An aspartate sits in a loop of the target, directly after an arginine, with an isoleucine on either side of the charged pair. The target is a bacterial PemK/MazF family toxin from a type II toxin-antitoxin system, and the binder is an antibody Fv. All structures and outcomes here are computed rather than measured.

Target sequence: MKRGEVRWHTFKPPDKQRPVVILTRDSVIDYMDRITIAPITTTIRDIPTEVYLTPAHGVPRVSVVSLDNITTIQKHLIGRLITVLPPEKIDEIENAICFALGIDR

Starting design: VH: EVQLVQSGAEVKKPGASVKVSCKASGYDFDDHFAHWVRQAPGQGLEWIGGIFLDPGETKYRQKFQGRVTMTADTSTSTVYMELSSLRSEDTAVYYCARRDPLVTDPRVSLDPLVWGQGTLVTVSS VL: DVQVTQSPSSLSASVGDRVTITCRSSQSALNYRGADSLSWYLHKPGKAPQLLIYEASNRFSGVPDRFSGSGSGTDFTLTISSLQPEDFATYYCMQKQGLVSTFGQGTKVEIK

The two are predicted to dock like this:
Amino acid sequence: MKRGEVRWHTFKPPDKQRPVVILTRDSVIDYMDRITIAPITTTIRDIPTEVYLTPAHGVPRVSVVSLDNITTIQKHLIGRLITVLPPEKIDEIENAICFALGIDR
Amino acid sequence: EVQLVQSGAEVKKPGASVKVSCKASGYDFDDHFAHWVRQAPGQGLEWIGGIFLDPGETKYRQKFQGRVTMTADTSTSTVYMELSSLRSEDTAVYYCARRDPLVTDPRVSLDPLVWGQGTLVTVSS
Amino acid sequence: DVQVTQSPSSLSASVGDRVTITCRSSQSALNYRGADSLSWYLHKPGKAPQLLIYEASNRFSGVPDRFSGSGSGTDFTLTISSLQPEDFATYYCMQKQGLVSTFGQGTKVEIK
């Protein structure tokens, strides 16, 4: 499991499985019981805290990573790998995180 | 193929309400946002508002705020628009529209691409 | 609310003519991604509106290359380089502001 992987996760039953992006840095993942993620959704508001993904990135439909909904989940509940995001998408996600949290650089 | 089928024409008196339905078929209903647009006789297209089918969040043009209510039934893939306190100026063809989930270009992701057939609402005394 | 005004409201033209329609907005169409959220639609009576141009200048899939869009910010232009018989219709620009869509009042292109 590495930062930038997209994996399945089932949020509180009976909710559907939803893709999530792993945000926790690689160097600490093995030591953590909970992992920081952002959900991927087709509920798109077109706002600066959303990062677009297309089928070229390995998702079935145009979706967004929602950085308004960053959360931590139990590592053992994180499911199978769907795709790995390219570095330019990781950069966009990092910028959206900074915007969502009010971190100016 | 995504299709939007609307309810039939309505004739209403001033002061009444109308509720128009729009049923989606052909694709996963977890679509983002359904638009409602109208065209009065001899007039252009006018955006009324829209709704996210799940979770049911709405956005209305200010002109219609307080007179329009949009709802969704995800179990039947149907959205509804109700317009109250009808006036003769509300006589129009009412369209639902949504993005096409097969389009992969995010630059058009919220554009209304798939349109219903339209529902004529006539308000007359 | 955003106000979007088209010019002219109507025009008469012949097959083969070059047609130019303008769209002006009360607020910049530039979005947070650095693109102009301005689209052009074609609408014929009894048919659904059809997308021609998105983000000011991009032709939608299947749209003939005689249609082109230009402009930025608040001022936009649709050009039909050589009008065809199927192009007699009403044209709308539409600006997106988040989830809100605002149509211009329309430009009717009629046969002369």

Binder residues carry H: for the heavy chain or L: for the light chain, and are numbered sequentially along each. Target residues have no prefix.

At the start, that aspartate, D46, meets L:Y32, L:R33 and H:L110. Its neighbour R45 forms a salt bridge with H:E57 and lies against H:F52 and L:L99, while CDR-H3 reaches across to Y52, T54, P55 and V62. This design is the first lead.

## Trial 1: CDR-H3 and CDR-L1

The H:L110→I + L:Y32→D variant seems, in the prediction, to bind less strongly than the starting design. Originally, H:L110 rests against I44 and D46, while L:Y32 covers D46, I47 and P48 and hydrogen bonds to D46 and the I47 backbone. The variant cannot be placed reliably, so its contacts are unknown. An aspartate facing D46 may be repelled, but either substitution could be responsible. Neither is kept.

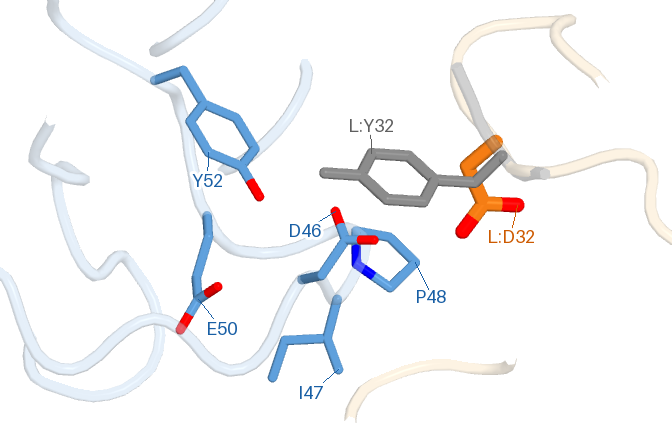
L:Y32→D near target D46, I47 and P48, with the old side chain gray, the new one orange and target residues blue. Each close-up shows one of several predicted models, with close polar atoms joined by dashes; the text counts only contacts that most of the models share.

## Trial 2: The hydroxyl of L:Y32

Against the target, L:Y32→F is predicted to perform better than the current lead. Phenylalanine keeps the ring against D46, I47 and P48 but gives up both hydrogen bonds. Elsewhere, the H:D28 backbone gains a hydrogen bond to R61, and H:H32 stops packing against T42. A polar group must shed water to enter an interface, and this hydroxyl's bonds may not repay that cost. The substitution is carried forward.

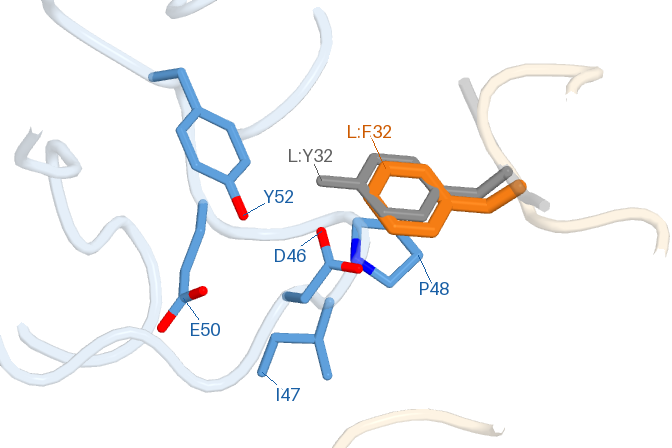
L:Y32→F beside target D46, I47 and P48.

## Trial 3: Two polar rings

According to the structural model, H:F52→H + H:L110→Y greatly decreases binding. H:F52 spans T43, I44 and R45, whereas histidine keeps the first two and bonds to the I44 backbone but loses R45. H:Y110 still touches I44, trading D46 for a hydrogen bond to the T42 backbone, and H:D30 gains a salt bridge with R61. The new polar contacts apparently cannot replace the packing on R45 and D46. The lead is unchanged.

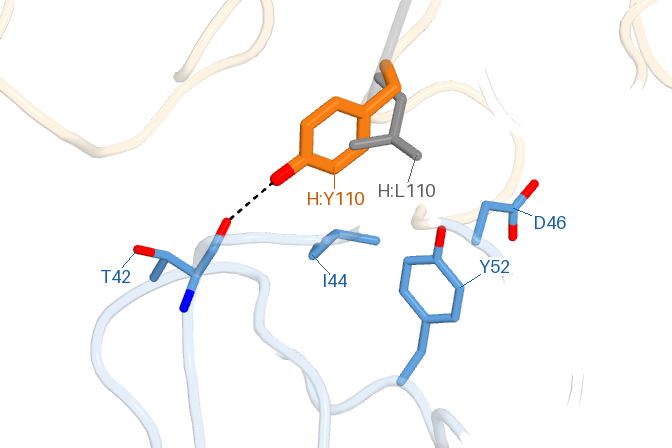
H:L110→Y among target T42, I44, D46 and Y52.

## Trial 4: CDR-H2 and CDR-H3

It seems from the prediction that H:P55→D + H:L102→Y binds more strongly than the current lead. Neither old residue has a lasting contact with the target. Now H:D55 forms a salt bridge with R45, and H:Y102 lies against R61. H:D54 also gains packing on T43, and H:R99 bonds to the V62 backbone. In exchange, the H:D28 backbone bond to R61 disappears, as does the packing of H:F52 on I44 and L:L99 on R45.

An arginine offers both a positive charge and a flat face, so an acid and an aromatic ring are each plausible partners. Their contributions cannot be separated here, and both are carried forward.

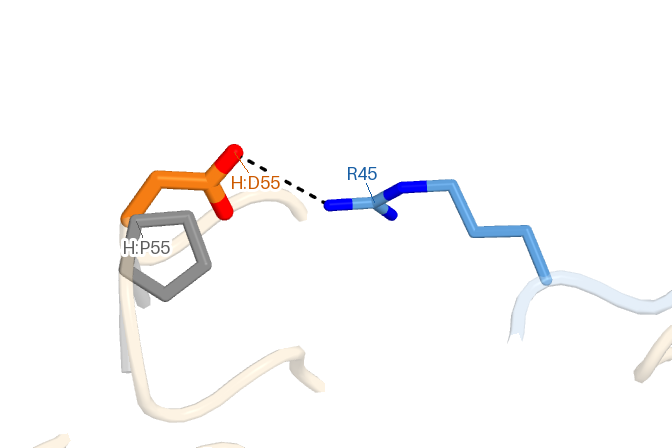
H:P55→D next to target R45.

## Trial 5: A branched side chain in CDR-H2

The H:F52→I variant is predicted to perform worse than the current lead. Phenylalanine touches both T43 and R45, but isoleucine reaches only R45. L:L99 regains its contact with R45, evidently without making up the difference. A broad ring probably spans this stretch of loop better than a compact, branched side chain. H:F52 stays.

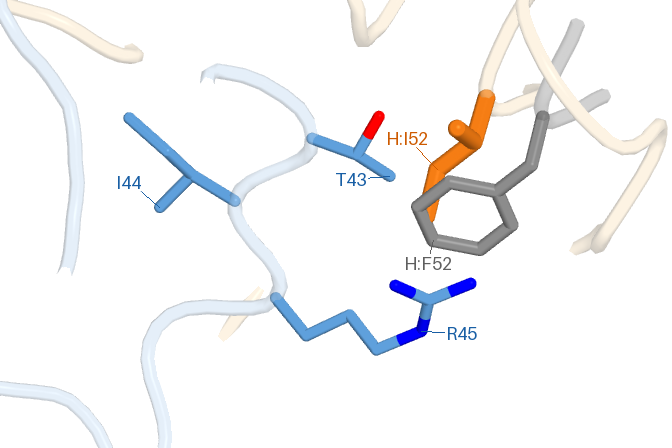
H:F52→I alongside target T43, I44 and R45.

## Trial 6: Revisiting CDR-L1

In the model, L:F32→Y decreases binding. Tyrosine keeps the packing on D46, I47 and P48 and restores the hydrogen bonds to D46 and the I47 backbone. This agrees with trial 2 in a new background: additional hydrogen bonds need not improve an interface. L:F32 is retained.

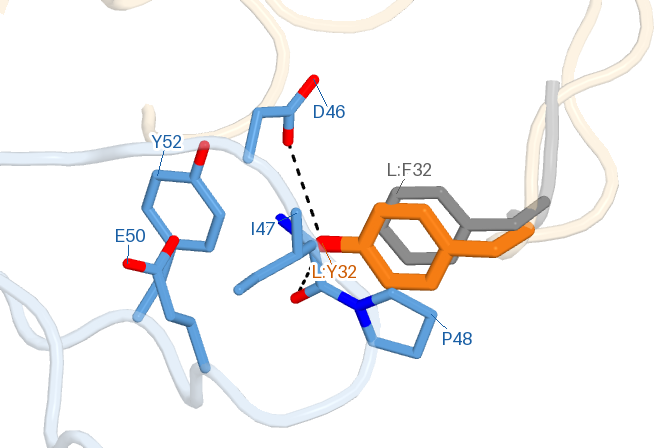
L:F32→Y facing target D46, I47 and P48.

## Trial 7: Two heavy-chain aspartates

The H:D28→E + H:D54→L variant is expected to bind far less strongly than the current lead. H:D28 lies against R61 and forms a salt bridge with it, while the longer glutamate only grazes it. H:D54 packs against and hydrogen bonds to T43, while leucine finds no stable partner, and H:D31 engages T43 instead. Either loss may matter, and the first suggests that preserving charge does not guarantee preserving geometry. Both aspartates stay.

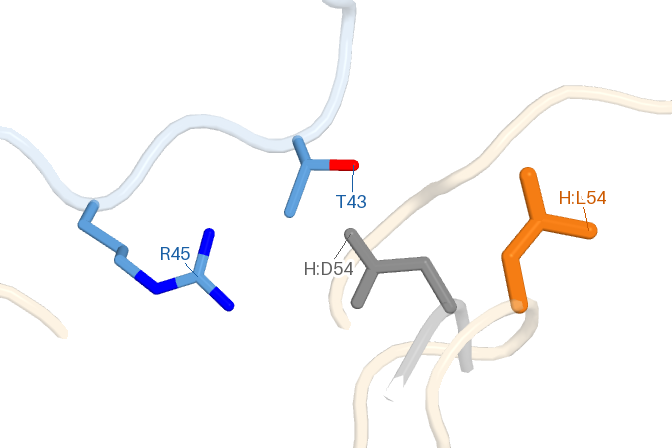
H:D54→L near target T43 and R45.

## Trial 8: CDR-H1 and CDR-H2

Against the target, H:D28→N + H:F52→H is computed to perform far worse than the current lead. Asparagine resembles aspartate in shape but lacks its charge, and it lets go of R61. Histidine keeps T43 and, as in trial 3, loses R45. Loosening the hold on both arginines at once may explain the size of the drop. The pair is discarded.

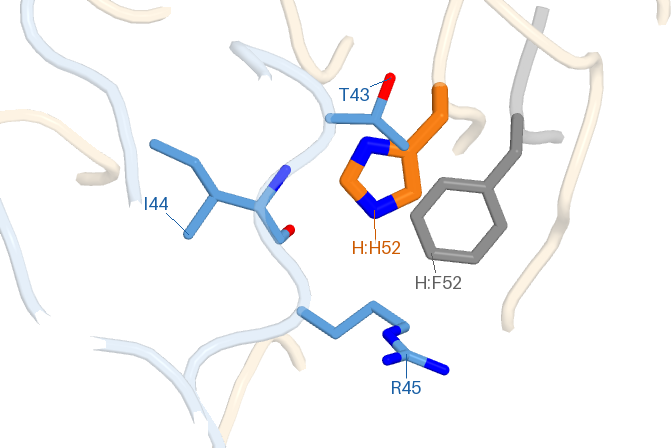
H:F52→H beside target T43, I44 and R45.

## Trial 9: A charge in CDR-H3

According to the structural model, H:S109→D sharply decreases binding. The small serine sits against V62, and the variant yields no trustworthy arrangement to compare with it. A larger, charged group may fit poorly beside that hydrophobic valine, though this remains conjecture. The lead keeps its serine.

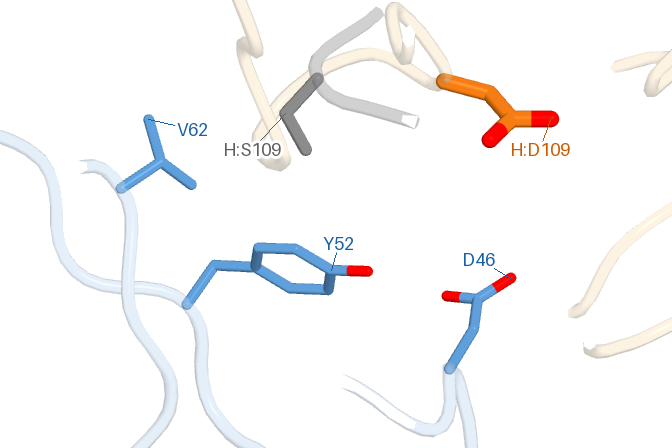
H:S109→D, with the variant laid onto the earlier design's pose, near target D46, Y52 and V62.

## Trial 10: One histidine out, another in

It appears that H:H32→D + L:L99→H gives stronger predicted binding than the current lead. L:L99 only brushes I44, whereas histidine hydrogen bonds to its backbone. The heavy-chain position stays peripheral, with histidine skimming T43 and aspartate skimming T42 and T43. Meanwhile, H:R99 gains a bond to the T42 backbone, and H:L110 loses its packing on I44. Better pairing with the loop's backbone is a plausible explanation, although neither substitution is tested alone. Both are carried forward.

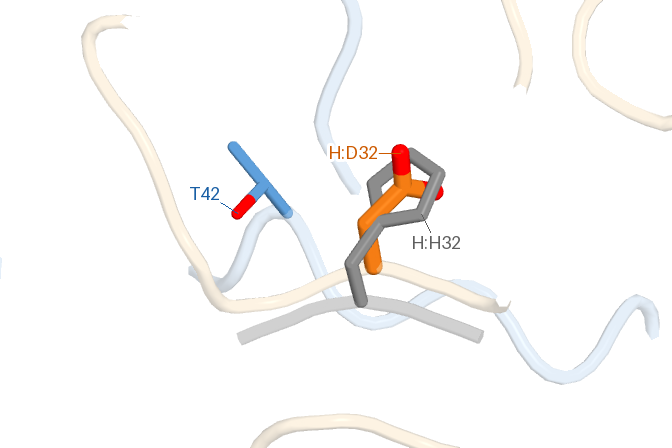
H:H32→D near target T42.

## Trial 11: A proline in CDR-H3

The H:P106→E variant is modelled as performing worse than the current lead. Glutamate touches Y52 and T54 just as proline does, and the differences lie elsewhere. H:D28 loses its salt bridge with R61, and H:F29 leaves T42 and R61, while H:D30 pairs with K16, H:S109 meets V62 and H:L110 meets I44. Proline's rigidity may help set how the whole binder sits. It is kept.

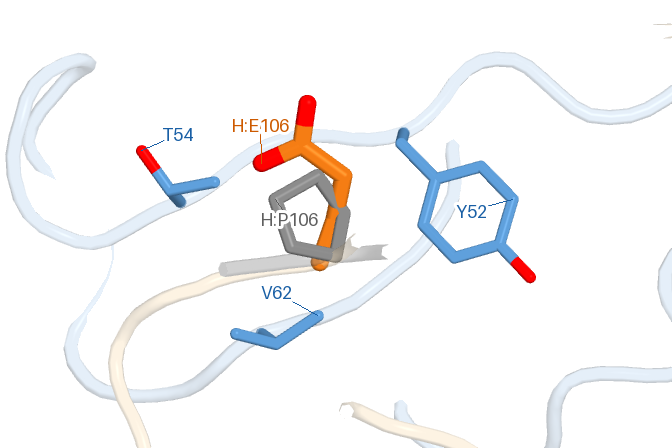
H:P106→E with target Y52, T54 and V62.

## Trial 12: Two binder arginines

The model indicates that H:R99→F + L:R33→N greatly decreases binding. In the lead, H:R99 hydrogen bonds to the backbones of T42 and V62, and L:R33 forms a salt bridge with D46. The variant's placement is too uncertain to assign contacts. Chemically, however, a phenyl ring cannot donate those hydrogen bonds, and asparagine cannot balance a negative charge. Both arginines remain.

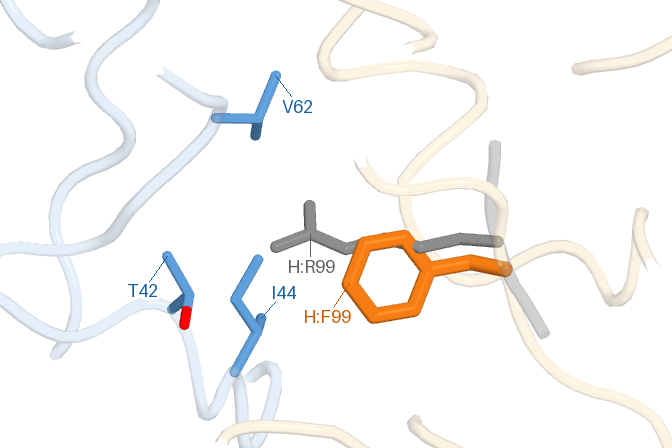
H:R99→F among target T42, I44 and V62.

## Trial 13: Two heavy-chain aromatics

The H:F52→L + H:Y102→H variant is predicted to bind much less strongly than the current lead. Leucine retains T43 but misses R45, and histidine hardly reaches R61, where tyrosine rests. H:D54 leaves T43 for a salt bridge with R18, H:R99 loses its bond to T42, and H:L110 regains I44. The smaller side chains probably cover the two target arginines less well. Neither is adopted.

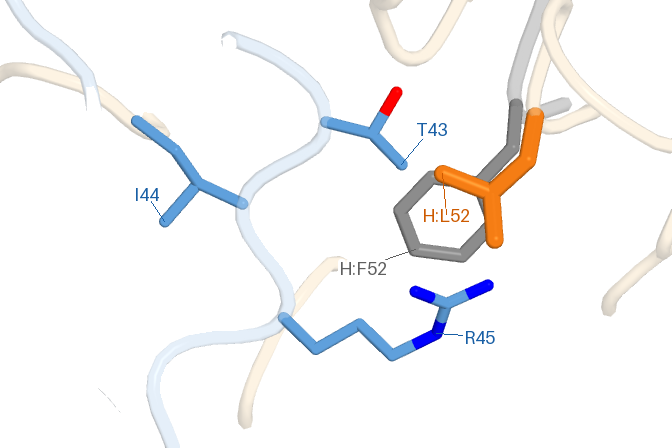
H:F52→L next to target T43, I44 and R45.

## Trial 14: Two positions in CDR-L3

Against the target, L:Q97→R + L:H99→Q is expected to perform worse than the current lead. Neither L:Q97 nor its replacement makes a persistent contact, and L:Q99 preserves the histidine's bond to the I44 backbone. H:S109 and H:L110 even gain packing on V62 and I44, respectively. The contacts do not explain this result, and the lead stands.

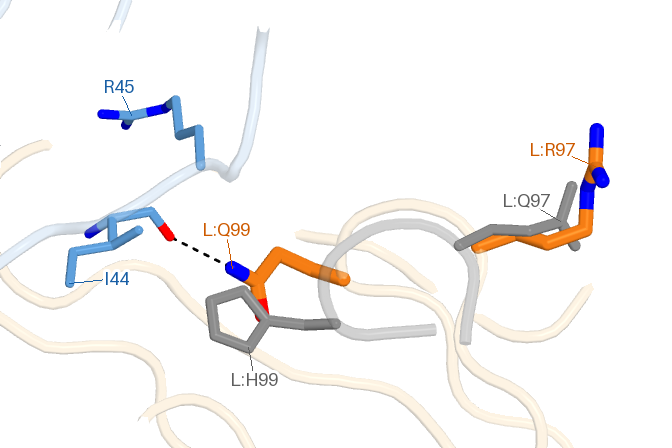
L:Q97→R + L:H99→Q with target I44 and R45.

## Trial 15: A threonine in CDR-H3

According to the structural model, H:T104→L decreases binding. Both side chains lie against the target's P55, but with leucine, H:F52 loses T43 while H:L110 picks up I44. The extra bulk may shift the binder without finding a new partner of its own. Threonine stays.

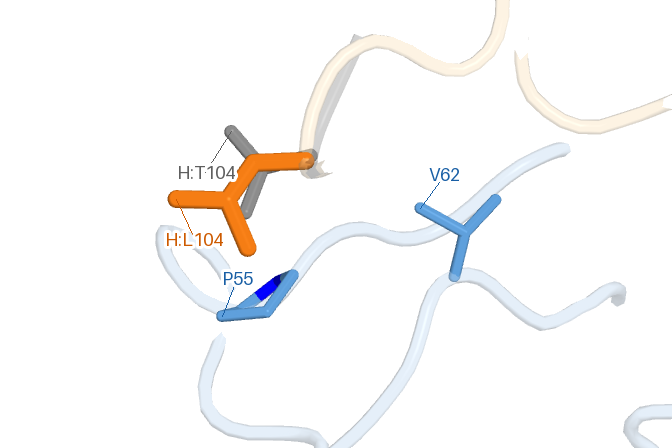
H:T104→L near target P55 and V62.

## The design and its interface

The best design overall is the lead from trial 10, which carries L:Y32→F + H:P55→D + H:L102→Y + H:H32→D + L:L99→H. Its predicted binding is far better than that of the start, and its interface is modelled with confidence.

Final design: VH: EVQLVQSGAEVKKPGASVKVSCKASGYDFDDDFAHWVRQAPGQGLEWIGGIFLDDGETKYRQKFQGRVTMTADTSTSTVYMELSSLRSEDTAVYYCARRDPYVTDPRVSLDPLVWGQGTLVTVSS VL: DVQVTQSPSSLSASVGDRVTITCRSSQSALNFRGADSLSWYLHKPGKAPQLLIYEASNRFSGVPDRFSGSGSGTDFTLTISSLQPEDFATYYCMQKQGHVSTFGQGTKVEIK

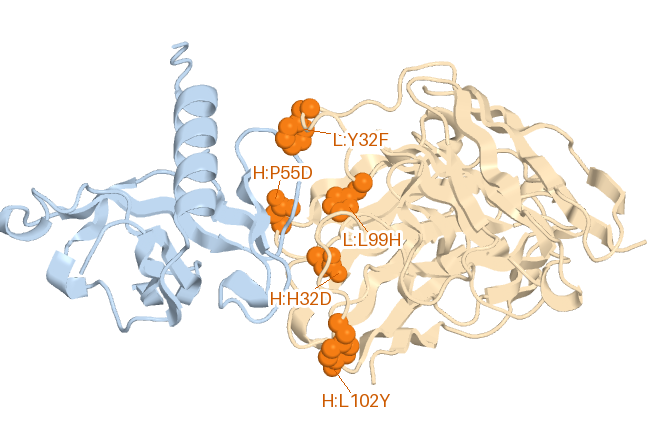
The whole final complex, with the target pale blue, the binder pale orange and side chains that differ from the start as orange spheres.

The predictions favor a binder that meets each of two target arginines with both acids and aromatic rings: H:D55, H:E57 and H:F52 at R45, and H:D28, H:F29 and H:Y102 at R61. Around D46, they favor the positive charge of L:R33 beside the nonpolar H:L110 and L:F32. Polar side chains secure the rest, with H:R99 bonding to the T42 and V62 backbones, L:H99 to the I44 backbone and H:D54 to T43, while H:D31 pairs with R18. Compact H:T104 and H:P106 suit the patch formed by Y52, T54 and P55.

Single substitutions argue against a hydroxyl on L:F32, isoleucine at H:F52, leucine at H:T104, glutamate at H:P106 and aspartate at H:S109. Paired substitutions suggest, less directly, keeping H:D28, H:D54, H:R99, H:Y102, H:L110 and L:R33, and not trading away packing on R45 and D46 for extra hydrogen bonds.